# Side-chain swaps in a nanobody against a barrier-to-autointegration factor-like protein

The target is the barrier-to-autointegration factor-like protein of *Heterocephalus glaber*.

Target: MVTLGGPGGTKDMEPMSPGLRAFLSEPMGEKDVCWVDGVSRELAVNLVAKGFSKAYILLGQFLLMHKDEDEFQKWLIDCCGATECEARRSTTCLKEWCTCFL

Starting nanobody (both chains are numbered sequentially): QVQLQESGGGLVQAGGSLRLSCAASGTDFRILIGGWYRQAPGKEREFVAAIFDGDLTKYADSVKGRFTISRDNAKNTVYLQMNSLKPEDTAVYYCAVLSLSRSTGNIKDYWGQGTQVTVSS

Structure prediction before any mutation:
Amino acid sequence: MVTLGGPGGTKDMEPMSPGLRAFLSEPMGEKDVCWVDGVSRELAVNLVAKGFSKAYILLGQFLLMHKDEDEFQKWLIDCCGATECEARRSTTCLKEWCTCFL
Amino acid sequence: QVQLQESGGGLVQAGGSLRLSCAASGTDFRILIGGWYRQAPGKEREFVAAIFDGDLTKYADSVKGRFTISRDNAKNTVYLQMNSLKPEDTAVYYCAVLSLSRSTGNIKDYWGQGTQVTVSS
């Protein structure tokens, strides 16, 4: 389904992280938010406190922001306490999921 | 597969109210997130409101305090109560849902065809 180095062109040169590969390897379903690549235990606690207990809920927030990566990352940092690394990785995770499944 | 049908649009005077409904039909699905977007002529589609599981709701700043989103899970229907309507609210309103397939766990988004809301001054 999703392949590294497939016919998608030159942007596929970076290897997929193990966490991203795991997230994309099966249906999202009702998995907890900690399954999103880049969401640390500490970030997950903050997200759950704000009502984002499931991966699909965090996906919903990304979608209502029109999949704007910069805006979503800023929201994660400013409102959810994410580090820059966590925000970048989790945004990439949701973006790649959308590309593969939506 | 899920199909969405919006209803409740129409012509209303400024200050009036309308209630939009979005009925989802199909097999093997559960609505995870329901939402409303709108698009005025010559403008980009914009987010209006969303309702998540567990009563979490989100609203665009331009509609906060005037619009209320709700859902009836037994009827697979999402509602948008629009009060204190302004000419600026004139747009085609689209229902969108994020749906879970119970048999596969797959998540897909679905969109309605839109319902016109016109607010005259």

All structures and binding effects here come from computer prediction, not from measurement.

## 1. G105N

Gly105, in the nanobody's CDR3, makes a backbone-to-backbone hydrogen bond with target Gly29. With asparagine there, predicted binding is stronger, and this mutant becomes the parent. Asn105 keeps the bond and also rests against Gly29, probably adding contact where the target's loop backbone is exposed.

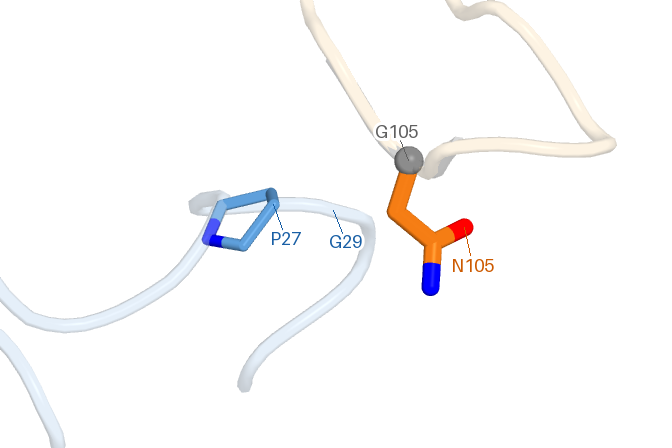
G105N beside target Pro27 and Gly29, with the old side chain gray, the new one orange and target residues blue. The close-ups each come from a single predicted structure, whose polar contacts are dashed; the text goes by what most predictions agree on, which may be fewer bonds.

## 2. G34S/F52L/G54E/K58Q

In CDR2, the nanobody's Phe52 lies against target Ile57, Gly60 and Leu64, while Lys58 hydrogen-bonds to Gln61 and touches Leu64. Gly34 (CDR1) and Gly54 (CDR2) have no lasting target contact. The mutant comes out ahead in the prediction and becomes the parent, retaining Asn105.

Leu52 keeps Gly60 and Leu64 but trades Ile57 for the target's own Phe52, which binder Leu56 now also meets. Binder Asp53 leaves Tyr56, losing a hydrogen bond, and settles against Ile57. Gln58 preserves the lysine's contacts, while Ser34 and Glu54 make no stable ones. Snugger hydrophobic packing may explain the gain, but no single swap can be credited.

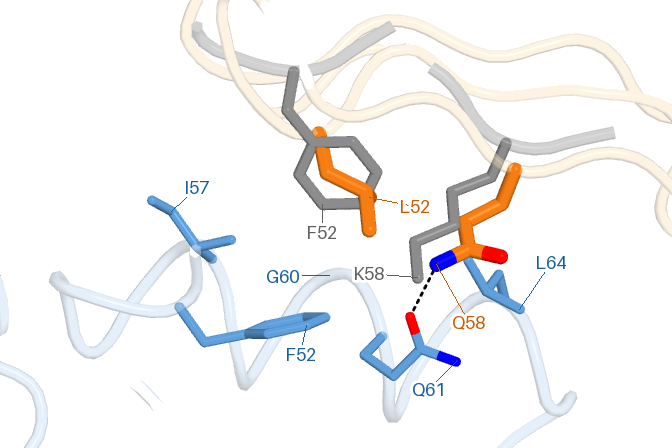
F52L and K58Q with target Phe52, Ile57, Gly60, Gln61 and Leu64.

## 3. L98F

Leu98 in CDR3 nestles against Leu59 and Leu63 on a target helix. The swap is predicted to impair binding severely. Phe98 finds no stable contact, and binder Leu52 loses target Phe52. Although equally hydrophobic, a flat ring seems to fit here less well than a branched side chain.

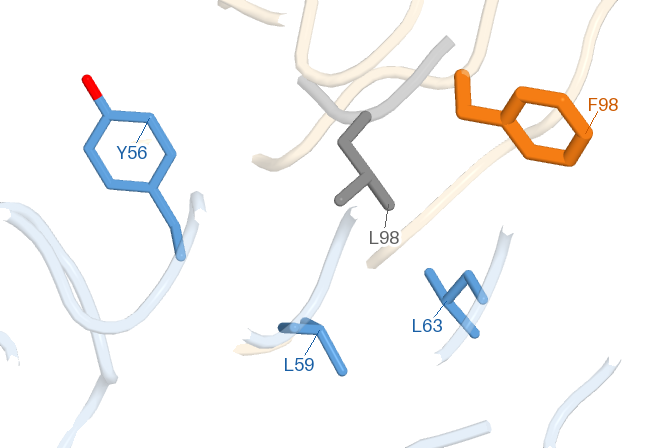
L98F near target Tyr56, Leu59 and Leu63.

## 4. L32Y/L100T/N105E/I107V

Leu32 in CDR1 touches target Tyr56. In CDR3, Leu100 covers target Gly29 and Glu30, Asn105 bonds to Gly29, and Ile107 contacts Met28, Gly29 and Trp97. This mutant falls far behind in the prediction. No reliable complex emerges, so the cause is uncertain, though shortening two hydrophobic side chains and adding an acid near Glu30 could each contribute.

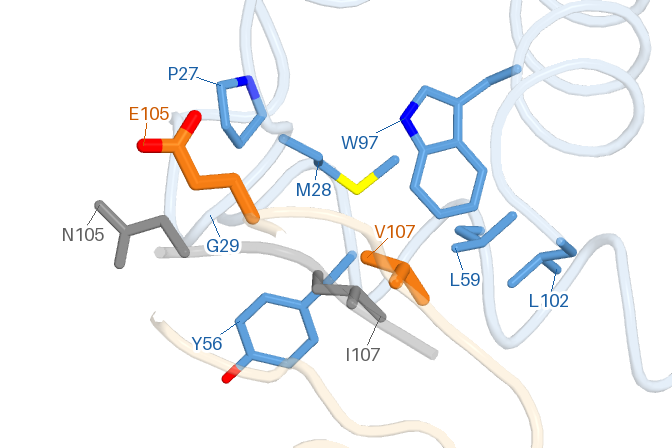
I107V and N105E, overlaid on the parent's pose, with target Pro27, Met28, Gly29, Tyr56, Leu59, Trp97 and Leu102.

## 5. L100K

The parent's Leu100 lies across target Gly29 and Glu30. Lysine makes a poorer predicted binder. Yet Lys100 keeps those contacts and adds a salt bridge to Glu30, while binder Arg45 gains a backbone hydrogen bond to Lys67 and binder Ala50 reaches Leu64. The contacts do not explain the loss; perhaps the ion pair fails to repay the cost of stripping water from the charges.

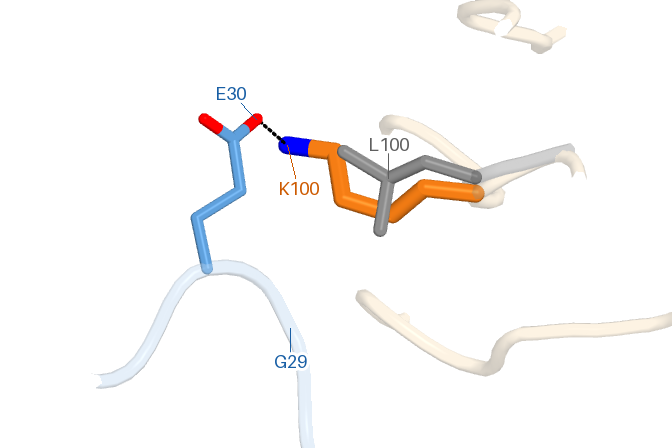
L100K beside target Gly29 and Glu30.

## 6. I107W

Binder Ile107 sits against target Met28, Gly29 and Trp97. With tryptophan, predicted binding is much weaker. Trp107 touches Met28, Tyr56 and Trp97 and hydrogen-bonds to the Gly29 backbone, and binder Asn106 gains contacts with Pro27 and Met28. However, Asn105 stops packing against Gly29, and Asp53 loses Ile57. The large ring may shift its neighbors out of a better arrangement.

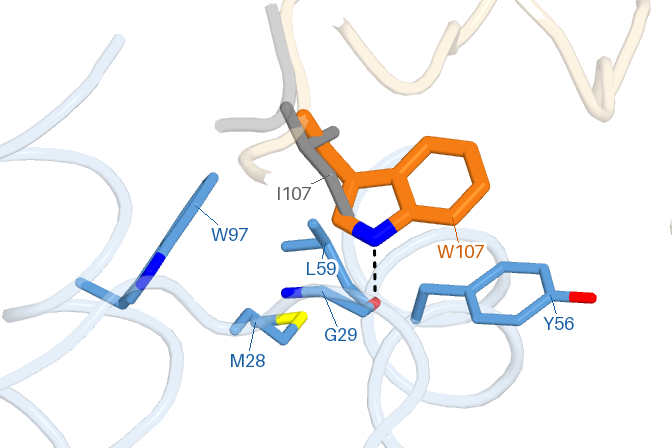
I107W among target Met28, Gly29, Tyr56, Leu59 and Trp97.

## 7. I33F/Q58Y/N105G/I107G

Ile33 in CDR1 touches target Tyr56, Gln58 meets Gln61 and Leu64, and Asn105 and Ile107 hold the target loop around Gly29. The mutant badly underperforms in silico, and its placement on the target is uncertain. The glycines remove packing and probably loosen CDR3, but their effect cannot be separated from that of the new rings.

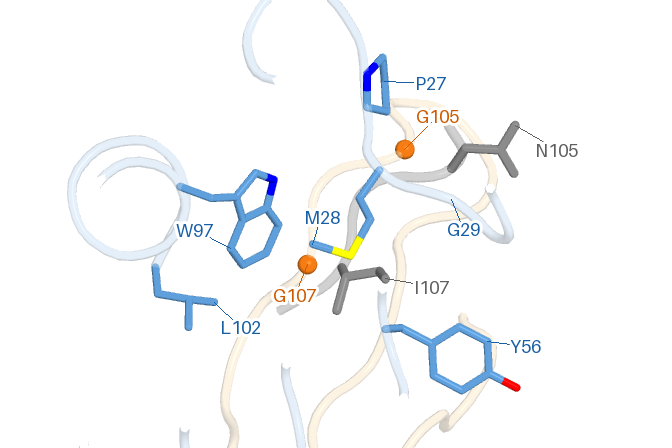
I107G and N105G, overlaid on the parent's pose, with target Pro27, Met28, Gly29, Tyr56, Trp97 and Leu102.

## 8. I33F

Here only binder Ile33, which leans on target Tyr56, changes. The mutant comes out behind in the prediction. Phe33 turns instead to Gly60 and Leu64. Binder Leu52 exchanges Gly60 for Gln61, Ile107 loses Gly29, and framework Tyr37 picks up target His66. The ring appears to compete for space that Leu52 already fills.

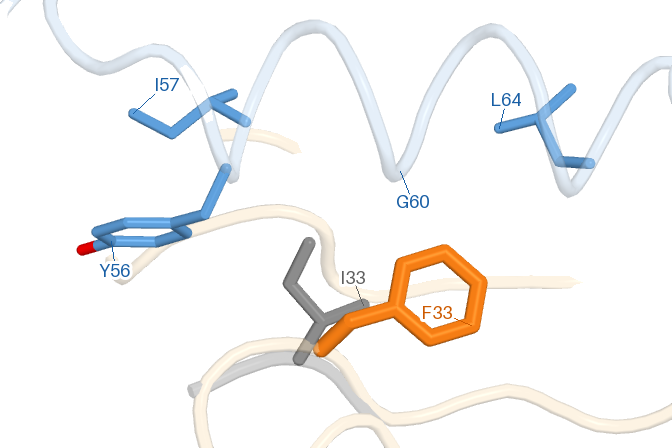
I33F with target Tyr56, Ile57, Gly60 and Leu64.

## 9. L52F/L98M/L100R/D109T

Binder Leu52 contacts target Phe52, Gly60 and Leu64; Leu98 meets Leu59 and Leu63; Leu100 covers Gly29 and Glu30; and Asp109 in CDR3 only grazes Leu102. The result is a far poorer predicted binder, with no dependable pose. Arg100 may share lysine's drawback, but several packing leucines change together here.

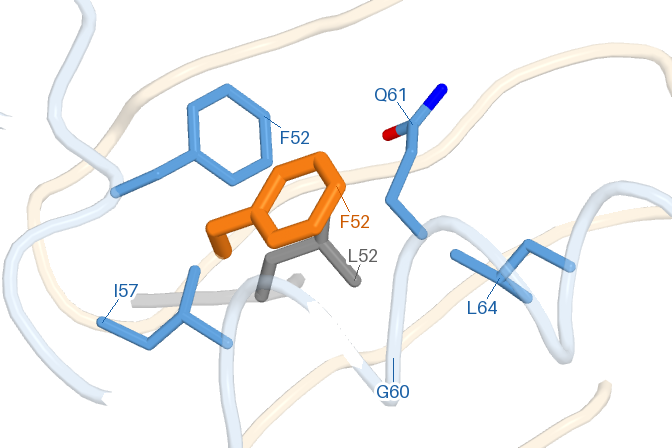
L52F with target Phe52, Ile57, Gly60, Gln61 and Leu64.

## 10. L52F/Q58R/S101D/D109L

Binder Leu52 and Gln58 share target Leu64, with Leu52 also on Phe52 and Gly60, and Gln58 bonded to Gln61. In CDR3, Ser101 has no lasting contact and Asp109 brushes Leu102. Predicted binding is weaker.

The restored phenylalanine resumes its starting contacts, and Asp53 returns from Ile57 to Tyr56, suggesting that residue 52 steers its neighbor. Arg58 keeps Leu64 but loses the hydrogen bond, and Leu98 loses Leu63. Asp101 and Leu109 add no contacts. Either the repacking or the lost bond could be responsible.

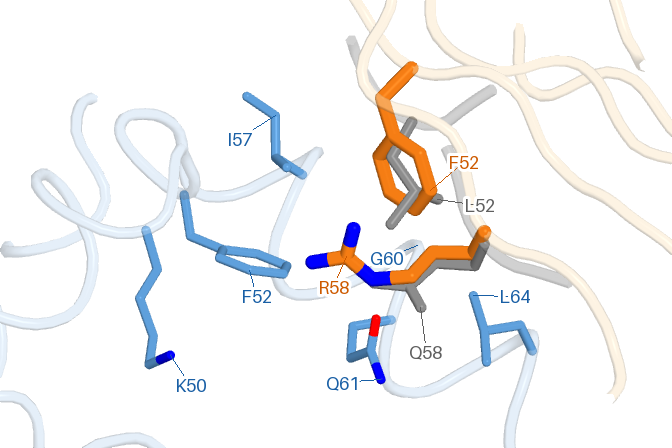
L52F and Q58R with target Lys50, Phe52, Ile57, Gly60, Gln61 and Leu64.

## 11. L32I/I33R/D53S/D109G

The nanobody's Leu32 and Ile33 both press on target Tyr56, Asp53 touches Ile57, and Asp109 skims Leu102. These swaps are predicted to impair binding greatly, and no trustworthy complex forms in the model. A charged arginine at a hydrophobic contact is one plausible, unisolated cause.

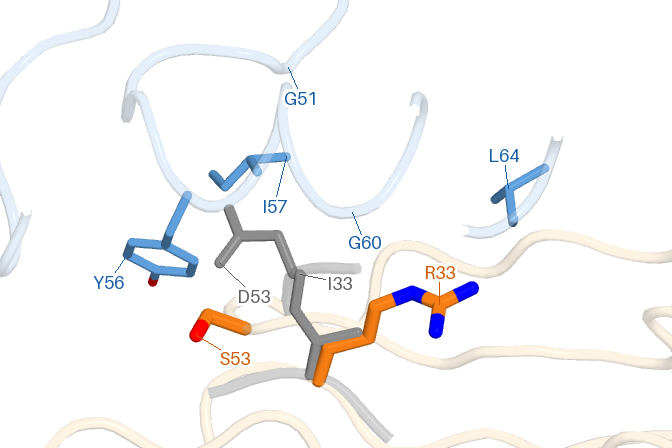
I33R and D53S, overlaid on the parent's pose, with target Gly51, Tyr56, Ile57, Gly60 and Leu64.

## 12. L98Y

Binder Leu98 spans target Leu59 and Leu63. The tyrosine mutant underperforms in silico, though less severely than L98F. Tyr98 keeps Leu63 but not Leu59, and binder Ile107 slips off Gly29. Both rings lose Leu59, which suggests that leucine's shape matters.

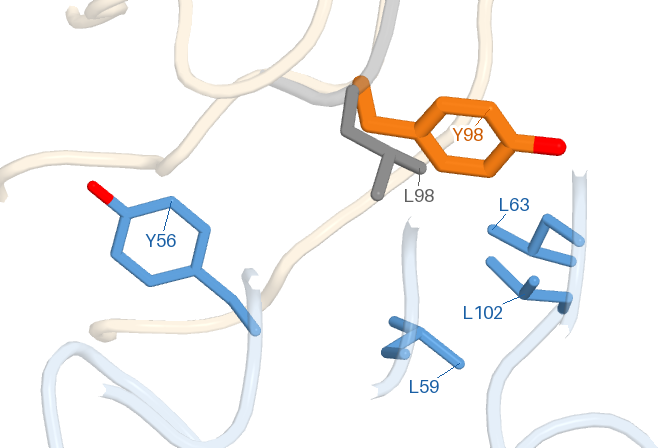
L98Y near target Tyr56, Leu59, Leu63 and Leu102.

## 13. L52I/D53S/L98G/T104V

Binder Leu52, Asp53 and Leu98 line the target surface running from Phe52 to Leu64, while Thr104 in CDR3 just brushes Pro27. Predicted binding is far weaker, with no well-defined pose. Removing the side chain that meets Leu59 and Leu63 could be costly, but the other swaps may contribute.

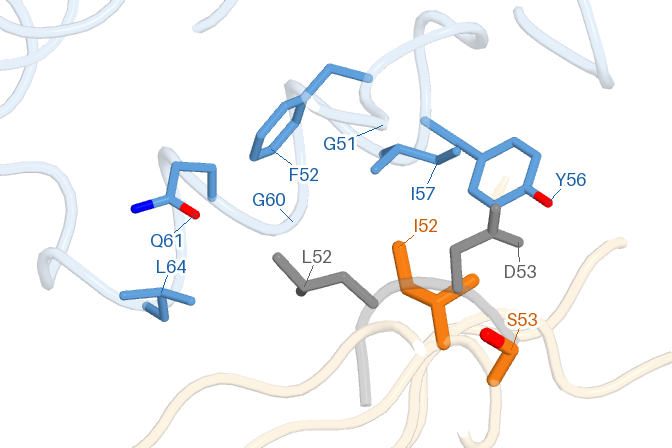
L52I and D53S, overlaid on the parent's pose, with target Gly51, Phe52, Tyr56, Ile57, Gly60, Gln61 and Leu64.

## 14. L52D/Q58R/T104A/K108E

Binder Leu52 covers target Phe52, Gly60 and Leu64, and Gln58 bonds to Gln61. In CDR3, Thr104 lightly touches Pro27, and Lys108 grazes Phe101 and Leu102. The mutant comes out far behind in the prediction and cannot be placed reliably. Aspartate on a nonpolar patch is a likely liability, though it is not tested alone.

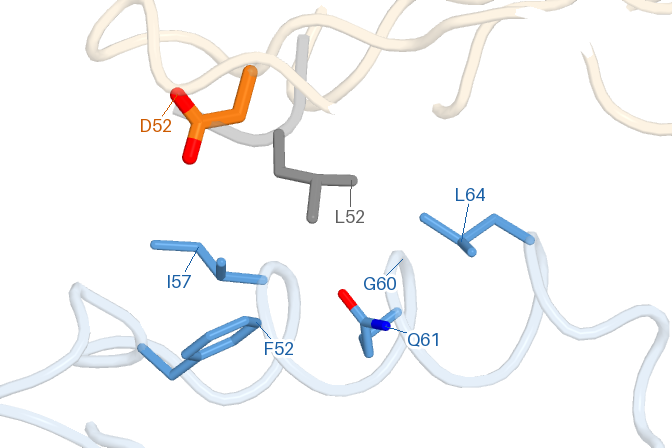
L52D, overlaid on the parent's pose, with target Phe52, Ile57, Gly60, Gln61 and Leu64.

## 15. R30K/L52F/L56I/I107A

Arg30 in CDR1 forms a salt bridge with target Glu30. Leu52 and Leu56 in CDR2 share target Phe52, and Ile107 meets Met28, Gly29 and Trp97. This is a much poorer predicted binder, and it docks differently. Binder Lys30 now touches Leu64, binder Phe52 meets Leu63, Ile56 meets Leu63 and Leu102, and Ala107 bonds backbone-to-backbone with Lys50. Altering several anchors at once may leave too little to hold the original orientation.

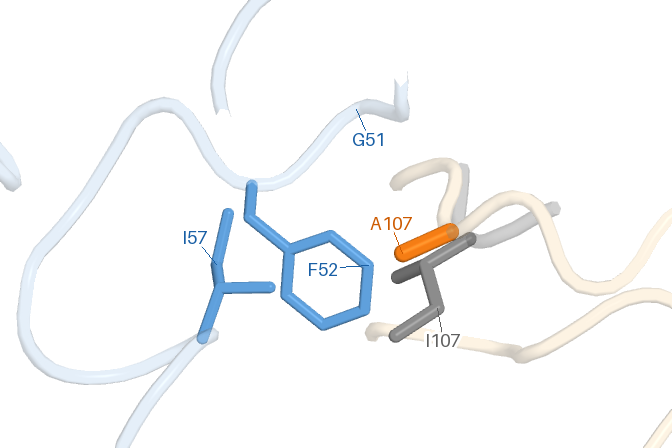
I107A, with the parent overlaid on the new pose, near target Gly51, Phe52 and Ile57.

## 16. L100G

Binder Leu100 rests on target Gly29 and Glu30. Glycine is predicted to impair binding sharply. Gly100 has no stable contact, and binder Leu52 loses target Phe52, although Ala50 gains Leu64. Lysine keeps the packing and costs less, so covering this loop probably matters, preferably with a nonpolar side chain.

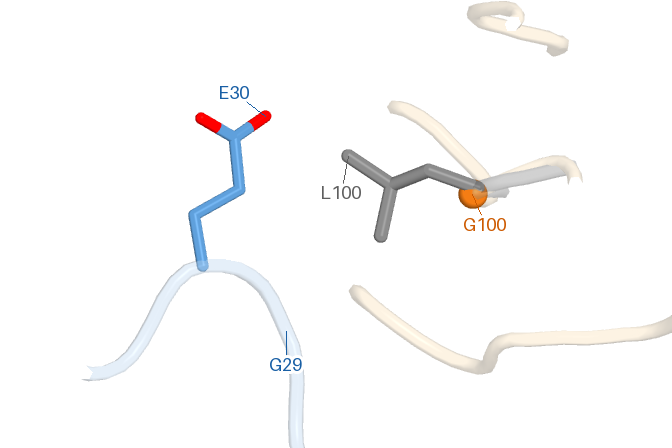
L100G beside target Gly29 and Glu30.

## What this target wants from a binder

The best design is mutant 2, which carries G34S/F52L/G54E/K58Q/G105N. Its modelled interface is confident, and its predicted binding is far stronger than that of the starting nanobody.

Final nanobody: QVQLQESGGGLVQAGGSLRLSCAASGTDFRILISGWYRQAPGKEREFVAAILDEDLTQYADSVKGRFTISRDNAKNTVYLQMNSLKPEDTAVYYCAVLSLSRSTNNIKDYWGQGTQVTVSS

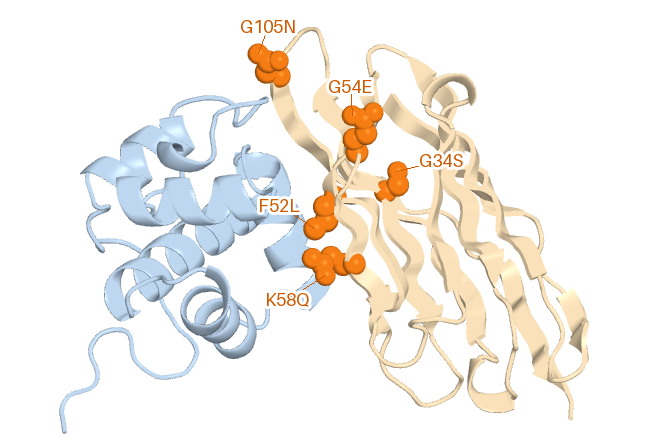
The final complex, with the target pale blue, the nanobody pale orange and the side chains that differ from the start as orange spheres.

Along the target's helix, the predictions favor branched hydrophobic side chains: binder Leu32 and Ile33 on Tyr56, Leu98 on Leu59 and Leu63, and Leu52 on Gly60, Leu64 and nearby Phe52. Binder Leu56, Asp53 and framework Phe47 extend this packing, and Gln58 supplies a hydrogen bond to Gln61. The case for Leu52 and Gln58 rests only on combined swaps.

At the target loop from Met28 to Glu30, the predictions favor nonpolar cover from binder Leu100 and Ile107, the latter also reaching Trp97. Asn105 combines a backbone bond with packing on Gly29, and Arg30 pairs with target Glu30.

They disfavor the aromatic rings tried at binder positions 33, 98 and 107, lysine or glycine at 100, and changing several packing residues at once. A new salt bridge or hydrogen bond does not by itself improve predicted binding here; preserving the close aliphatic fit appears to matter more.